# Swapping side chains on a nanobody against a cell wall-binding repeat protein

We begin with a tyrosine, the last in a run of tyrosine-proline-glycine repeats. It sits in a loop of our target, a cell wall-binding repeat protein from Bacillota.

Here is the target: MVDYLFNSSGEWICFKVNKFIWDKNGKLIGWLPWGDNEVVTMKGDYLGTIVDKDRIYYFTNHPYRGYPGYPGYPGYPGYPGYPGFAGYKPLPSGAKDIVIKK

And here is our starting nanobody: QVQLVESGGGLVQAGGSLRLSCAASGITFRINAVGWYRQAPGKERELVAGIDFKKDETYYADSVKGRFTISRDNAKNTVYLQMNSLKPEDTAVYYCAAFLGSSSPSEYWGQGTQVTVSS

Structure prediction before any mutation:
Amino acid sequence: MVDYLFNSSGEWICFKVNKFIWDKNGKLIGWLPWGDNEVVTMKGDYLGTIVDKDRIYYFTNHPYRGYPGYPGYPGYPGYPGYPGFAGYKPLPSGAKDIVIKK
Amino acid sequence: QVQLVESGGGLVQAGGSLRLSCAASGITFRINAVGWYRQAPGKERELVAGIDFKKDETYYADSVKGRFTISRDNAKNTVYLQMNSLKPEDTAVYYCAAFLGSSSPSEYWGQGTQVTVSS
Repeated sequence: MVDYLFNSSGEWICFKVNKFIWDKNGKLIGWLPWGDNEVVTMKGDYLGTIVDKDRIYYFTNHPYRGYPGYPGYPGYPGYPGYPGFAGYKPLPSGAKDIVIKK
Repeated sequence: QVQLVESGGGLVQAGGSLRLSCAASGITFRINAVGWYRQAPGKERELVAGIDFKKDETYYADSVKGRFTISRDNAKNTVYLQMNSLKPEDTAVYYCAAFLGSSSPSEYWGQGTQVTVSS
């Protein structure tokens, strides 16, 4: 099952399959190591938090939680198809949109 | 596969209007959506307006709602951005992007057109 993730403008920026986060080009960019909505990069740095089911934002006041280990490469799940625009939602307090390079 | 050409940019006084055009060529039947983006110096590119061809829906950034209108002319393979009540903060390079459903590459970008709004 693919979960599409959008920024505050409603722009599609990445997708989740199981606990792994992929950019639109199929690069593995992060994962959810703690069974909650916090996403880290593959090196363990905070990337963002999933909120409202389908939005991902960078919260500037996030707690440090230590290095969660490397989860291994799960294999690319395939291009999931373009999901359309999700519509605007205001950013929560203390959040900003994340930038995924490329 | 898909080529996009923006036009219609220029210099306009605050309160004025411009209409941007995004003409698509190539395998245009595979385009599922088009978005207009803008980038001001020193800022990240941001989505301004989008049109989803499959859902037949339009989307707008909060900063442009009520002032900008995105539309399409399928006969001409062209998407427009009508920009009214322009403000100096609308000054940017405007880009259109086309999003394809299942193809790789899945998105194509135009070269951009400059919009400058003088006070």

Every structure you will meet, like every gain, loss or tie, is computed rather than measured. Numbering runs sequentially along each chain, with no antibody scheme.

That tyrosine is the target's Y82, and its neighbours in the site include Y79, F85, E11 and K24. A script chooses our swaps and applies them to the best design so far, which we call the template.

## S to L at position 106

The binder's S106, in CDR3, rests against target Y79. With leucine, predicted binding is essentially unchanged, and we keep our template. L106 has no steady partner, so the original contact probably matters little.

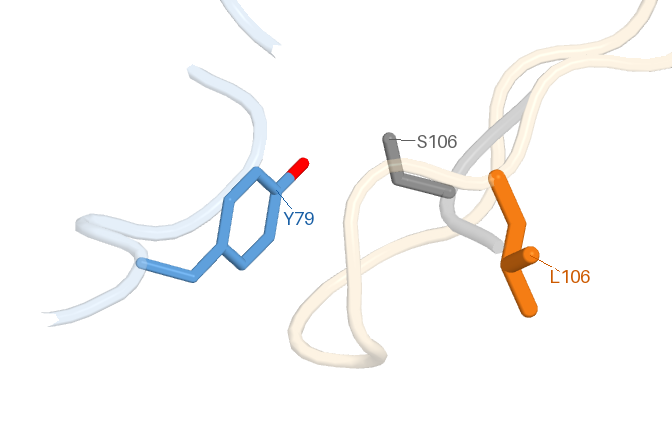
S to L at position 106 beside target Y79, with the old side chain gray, the new one orange and the target blue. In every panel, a dashed line is a polar contact in that particular model; the text follows the consensus of the predictions, so the two can differ.

## A to M at position 33

In CDR1, A33 lies against target Y82. The methionine design is far inferior by the score. It has no reliable placement on the target, perhaps because the long side chain lacks room.

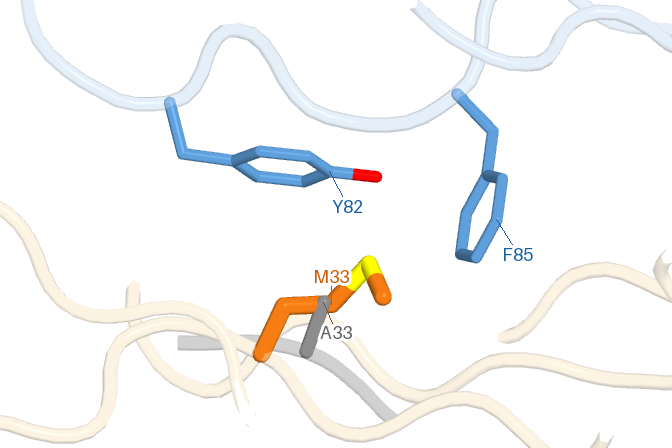
A to M at position 33, with target Y82 and F85.

## K to M at position 55

K55, in CDR2, hydrogen-bonds to the backbone of target P83. Methionine sharply reduces predicted binding, leaving the complex uncertain. Losing the lysine's charged, hydrogen-donating tip may be the cause.

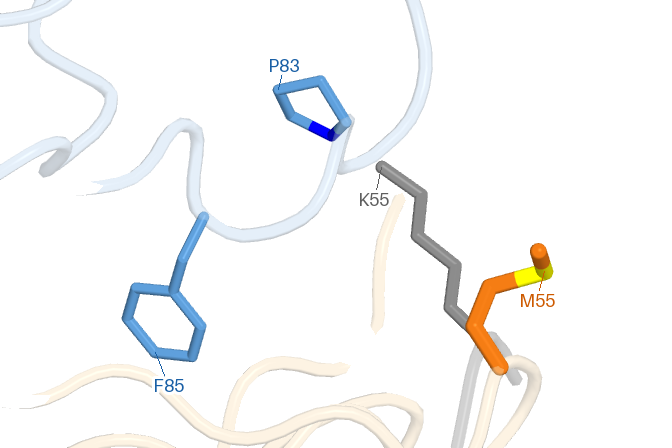
K to M at position 55, laid onto the earlier pose near target P83 and F85.

## G to R at position 35

G35, in CDR1, just grazes target F85. Arginine is predicted to be severely damaging. No trustworthy arrangement emerges; presumably a space that suits glycine cannot take so much bulk.

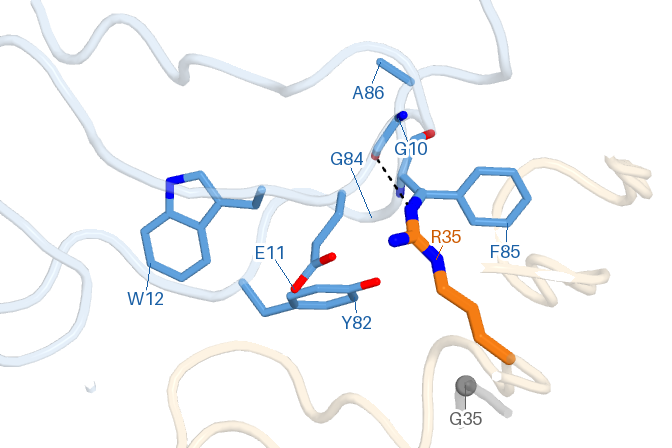
G to R at position 35, among target residues including E11, Y82 and F85.

## G to R at position 101 and S to R at position 102

In CDR3, G101 shares a backbone-to-backbone hydrogen bond with target Y82, while S102 brushes target Y79. Two arginines are predicted to be tolerated, without gain, so the template stays. R101 keeps that bond and adds another to Y82's backbone, and R102 still only brushes Y79. An extra hydrogen bond need not pay off.

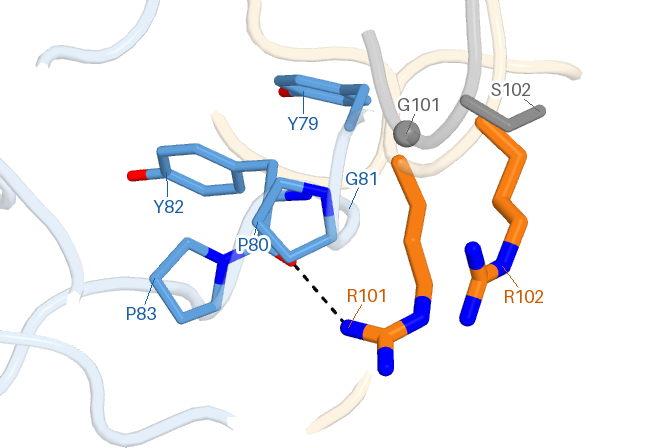
G to R at position 101 and S to R at position 102, along target Y79 through P83.

## F to I at position 99

F99, in CDR3, nestles against target Y82 and F85. Put isoleucine there and predicted binding is greatly reduced. The nanobody cannot be placed with confidence, which suggests that a branched side chain is a poor substitute for a flat ring against these aromatics.

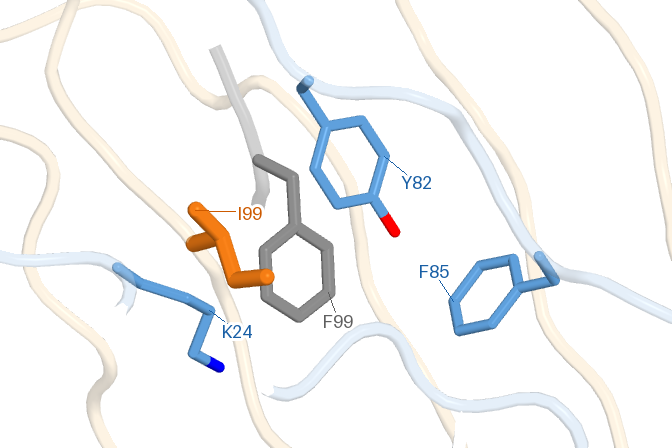
F to I at position 99, with target K24, Y82 and F85.

## S to P at position 106

We return to the binder's S106, against target Y79. By the score, proline is far inferior, and the binding geometry is unresolved. Since leucine is tolerated, the likely trouble is proline's constraint on the CDR3 backbone.

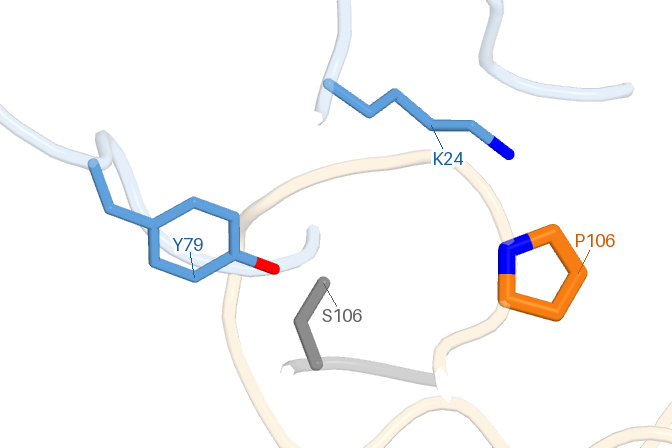
S to P at position 106, laid onto the earlier pose near target K24 and Y79.

## N to R at position 32

N32, in CDR1, has no steady contact with the target. Arginine greatly improves predicted binding, and this design becomes the template. R32 lies along target Y82 and hydrogen-bonds to its backbone, while framework Y37 gains a hydrogen bond to target E11. Arginine plausibly supplies the reach that asparagine lacks, with a long stem for packing and a tip that donates hydrogen bonds.

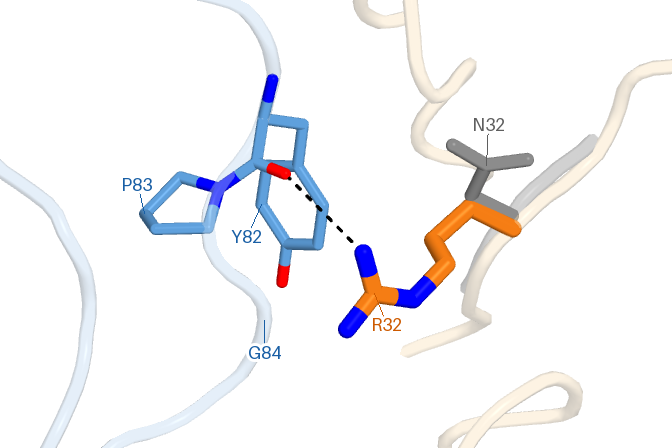
N to R at position 32, with target Y82, P83 and G84.

## S to R at position 103

S103, in CDR3, only skims target Y79. Arginine is predicted to be advantageous, so we carry it forward. R103 also just skims Y79, but the binder's P105 now settles against that ring. Two hydrogen bonds disappear, from binder G101 to target Y82 and from binder S106 to Y79. The benefit may come from a shift in the loop.

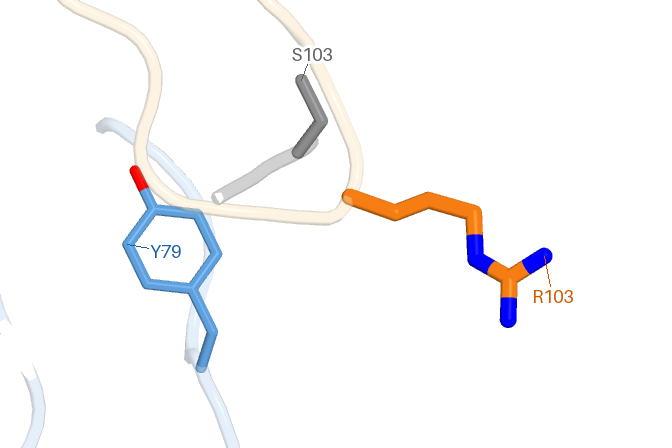
S to R at position 103, beside target Y79.

## E to K at position 57 and S to G at position 106

Neither E57 in CDR2 nor S106 in CDR3 holds a steady target contact in this template. The double swap is superior by the score, and both changes join the template. Neither new residue engages the target, though binder Y59 regains its starting hydrogen bond to the backbone of target F85. Charge or loop flexibility could contribute, but we cannot credit either swap alone.

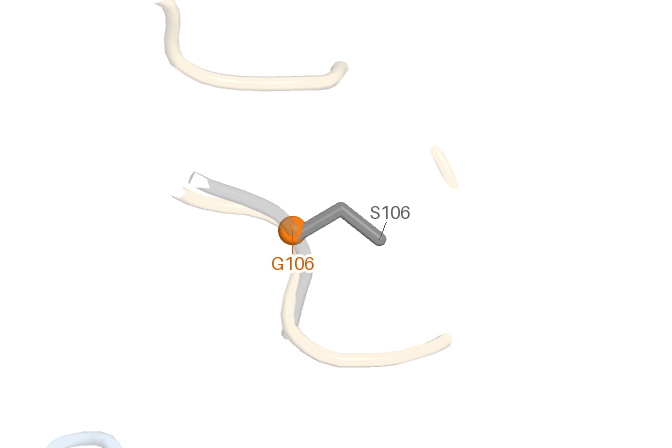
S to G at position 106, with no target residue close enough to draw.

## Y to S at position 59

Besides making that hydrogen bond, Y59 in CDR2 spreads across target F85, A86 and G87. Predicted binding is reduced with serine. S59 reaches only G87, and although binder K55 recovers its bond to target P83, that apparently cannot replace the ring's broad coverage.

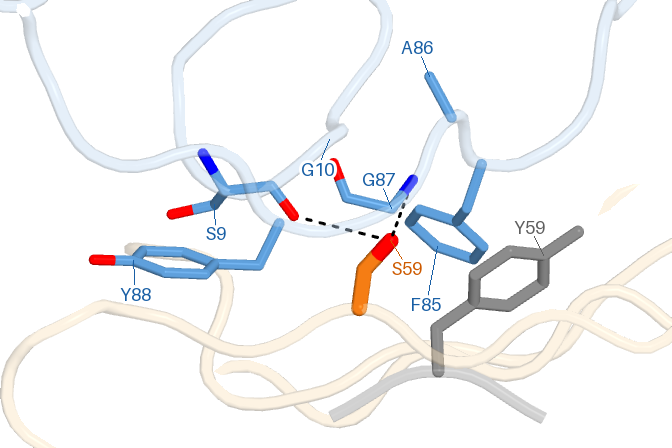
Y to S at position 59, near target S9 and F85 through Y88.

## E to W at position 107

E107, in CDR3, forms a salt bridge with target K24. The swap to tryptophan is predicted to be highly damaging. We get no dependable complex to inspect, but the lost charge pairing and added bulk are both suspects.

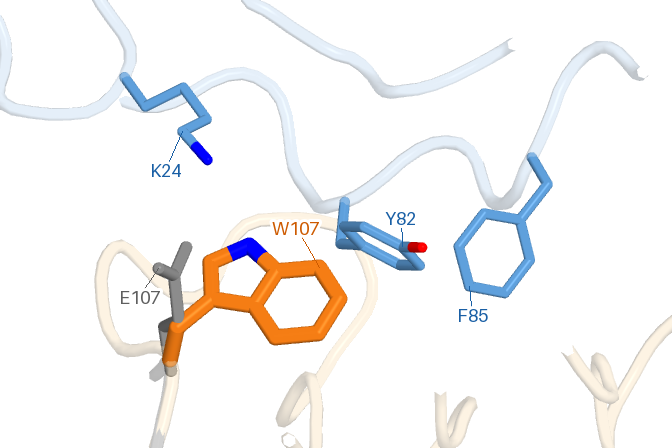
E to W at position 107, laid onto the earlier pose near target K24, Y82 and F85.

## A to T at position 33

The binder's A33 now touches both Y82 and F85 of the target. Threonine is inferior by the score. It keeps both contacts and adds a hydrogen bond to Y82, but binder F99 loses its contact with F85. Even a little extra bulk seems to disturb this cluster.

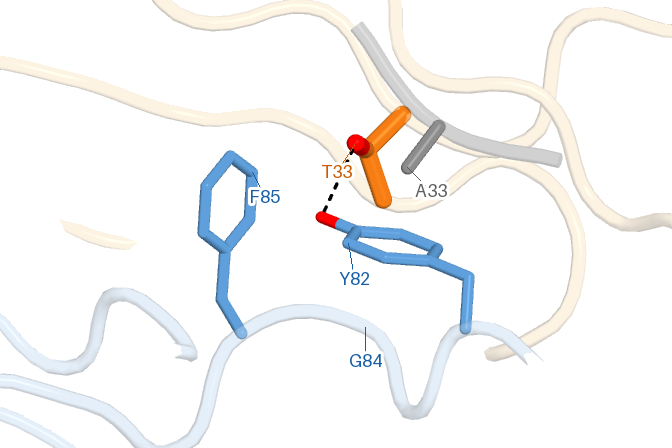
A to T at position 33, with target Y82, G84 and F85.

## R to S at position 32 and A to I at position 33

In CDR1, R32 lies along target Y82 and bonds to the backbones of Y82 and P83, while A33 meets Y82 and F85. Together these swaps strongly reduce predicted binding. S32 has no steady partner, and I33 touches target G84 as well as both rings. Lost bonds, crowding or both could be responsible.

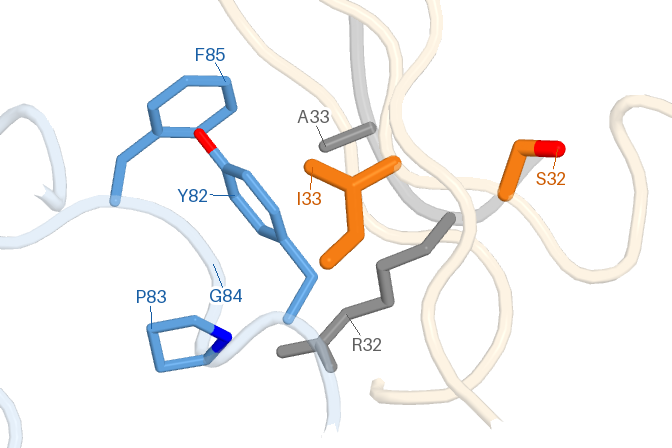
R to S at position 32 and A to I at position 33, along target Y82 through F85.

## Y to T at position 59

Again we take the binder's Y59, which covers target F85 through G87 and bonds to F85's backbone. Threonine is predicted to be damaging. T59 touches F85 and hydrogen-bonds to the backbones of target S9 and Y88, and binder K55 bonds to target P83. As with serine, new bonds seem not to repay the loss of the ring.

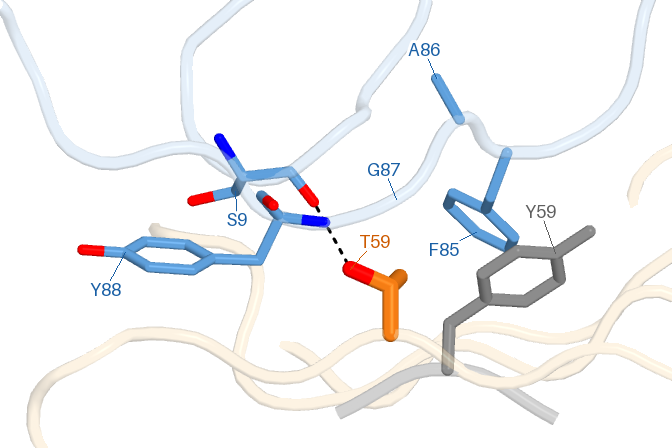
Y to T at position 59, near target S9 and F85 through Y88.

## R to S at position 30

R30, in CDR1, makes no lasting target contact. Serine leaves predicted binding about the same, and the template stands. S30 makes none either, so this position probably lies outside the interface.

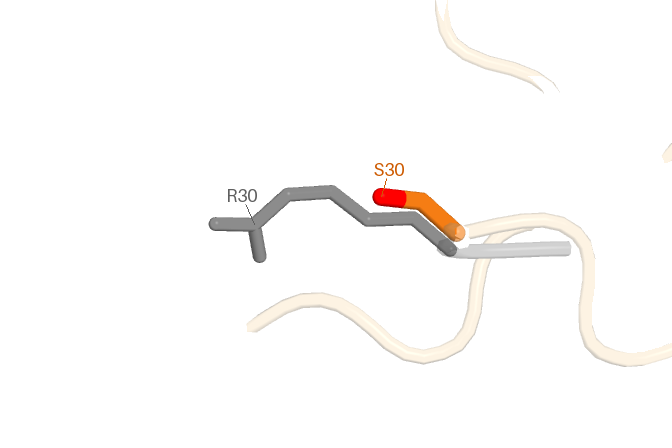
R to S at position 30, with no target residue near enough to show.

## R to N at position 32 and S to G at position 104

The binder's R32 engages target Y82 and P83, while S104, in CDR3, grazes target Y79. This design is far inferior by the score. N32 has no steady contact, and G104 still grazes Y79. Binder Y37 also loses its bond to target E11, and binder P105 leaves Y79. Given arginine's earlier effect on its own, its removal is the likelier cause, though glycine may contribute.

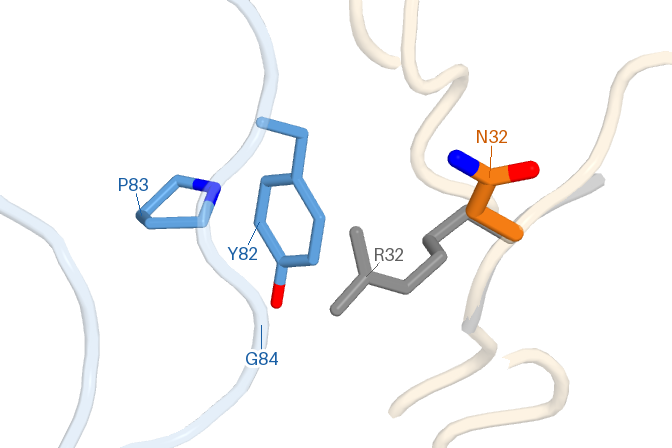
R to N at position 32, with target Y82, P83 and G84.

## G to D at position 101

In this template, G101 of CDR3 has no steady target partner. Aspartate is predicted to be tolerated, but we do not carry it forward. D101 has no partner either, and the earlier tolerance of arginine likewise suggests room for a side chain.

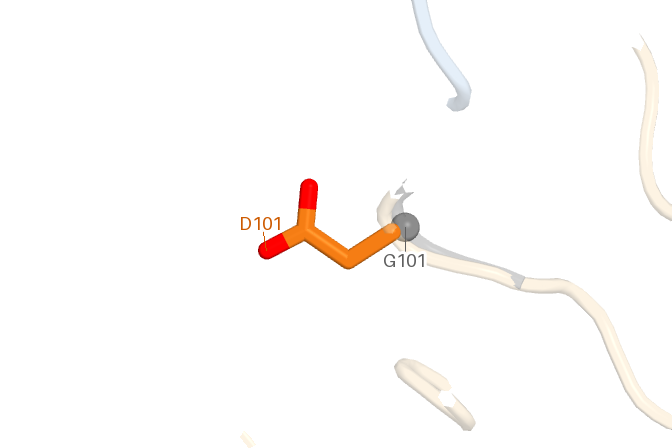
G to D at position 101, with no target residue within drawing range.

## What this target wants from a binder

Our best design carries N to R at position 32, E to K at position 57, S to R at position 103 and S to G at position 106. It is far superior to the start by the score, with a confidently predicted interface.

Here is its sequence: QVQLVESGGGLVQAGGSLRLSCAASGITFRIRAVGWYRQAPGKERELVAGIDFKKDKTYYADSVKGRFTISRDNAKNTVYLQMNSLKPEDTAVYYCAAFLGSRSPGEYWGQGTQVTVSS

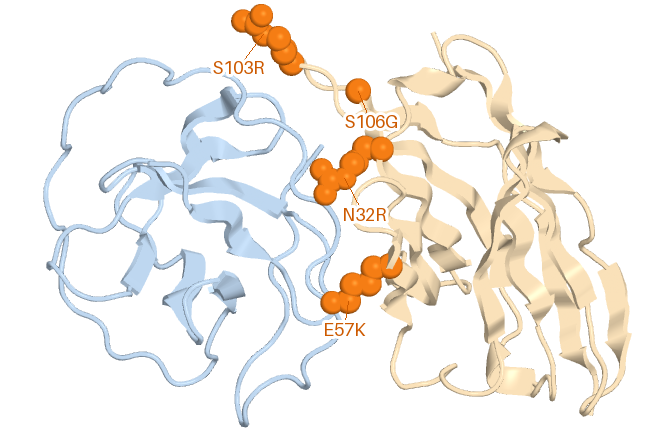
The whole final complex, with the target pale blue, the binder pale orange and the changed side chains as orange spheres.

The predictions favor a binder built around target Y82 and F85. They favor arginine at binder position 32 to reach the loop's backbone, small residues at 33 and 35, phenylalanine at 99 against both rings, and tyrosine at 59 across target F85 through G87.

Around that core, they favor keeping E107 opposite target K24, and keeping K55, although its hydrogen bond comes and goes. The binder's Y37, E44, L47, D62 and P105 also make contacts, but no swap tests them. R103, and K57 together with G106, appear to help indirectly, while positions 30, 101 and 102 look permissive.

What the predictions discourage is added bulk at 33 or 35, proline at 106, removing the charged side chains at 32, 55 or 107, and giving up either aromatic ring, even in exchange for new hydrogen bonds.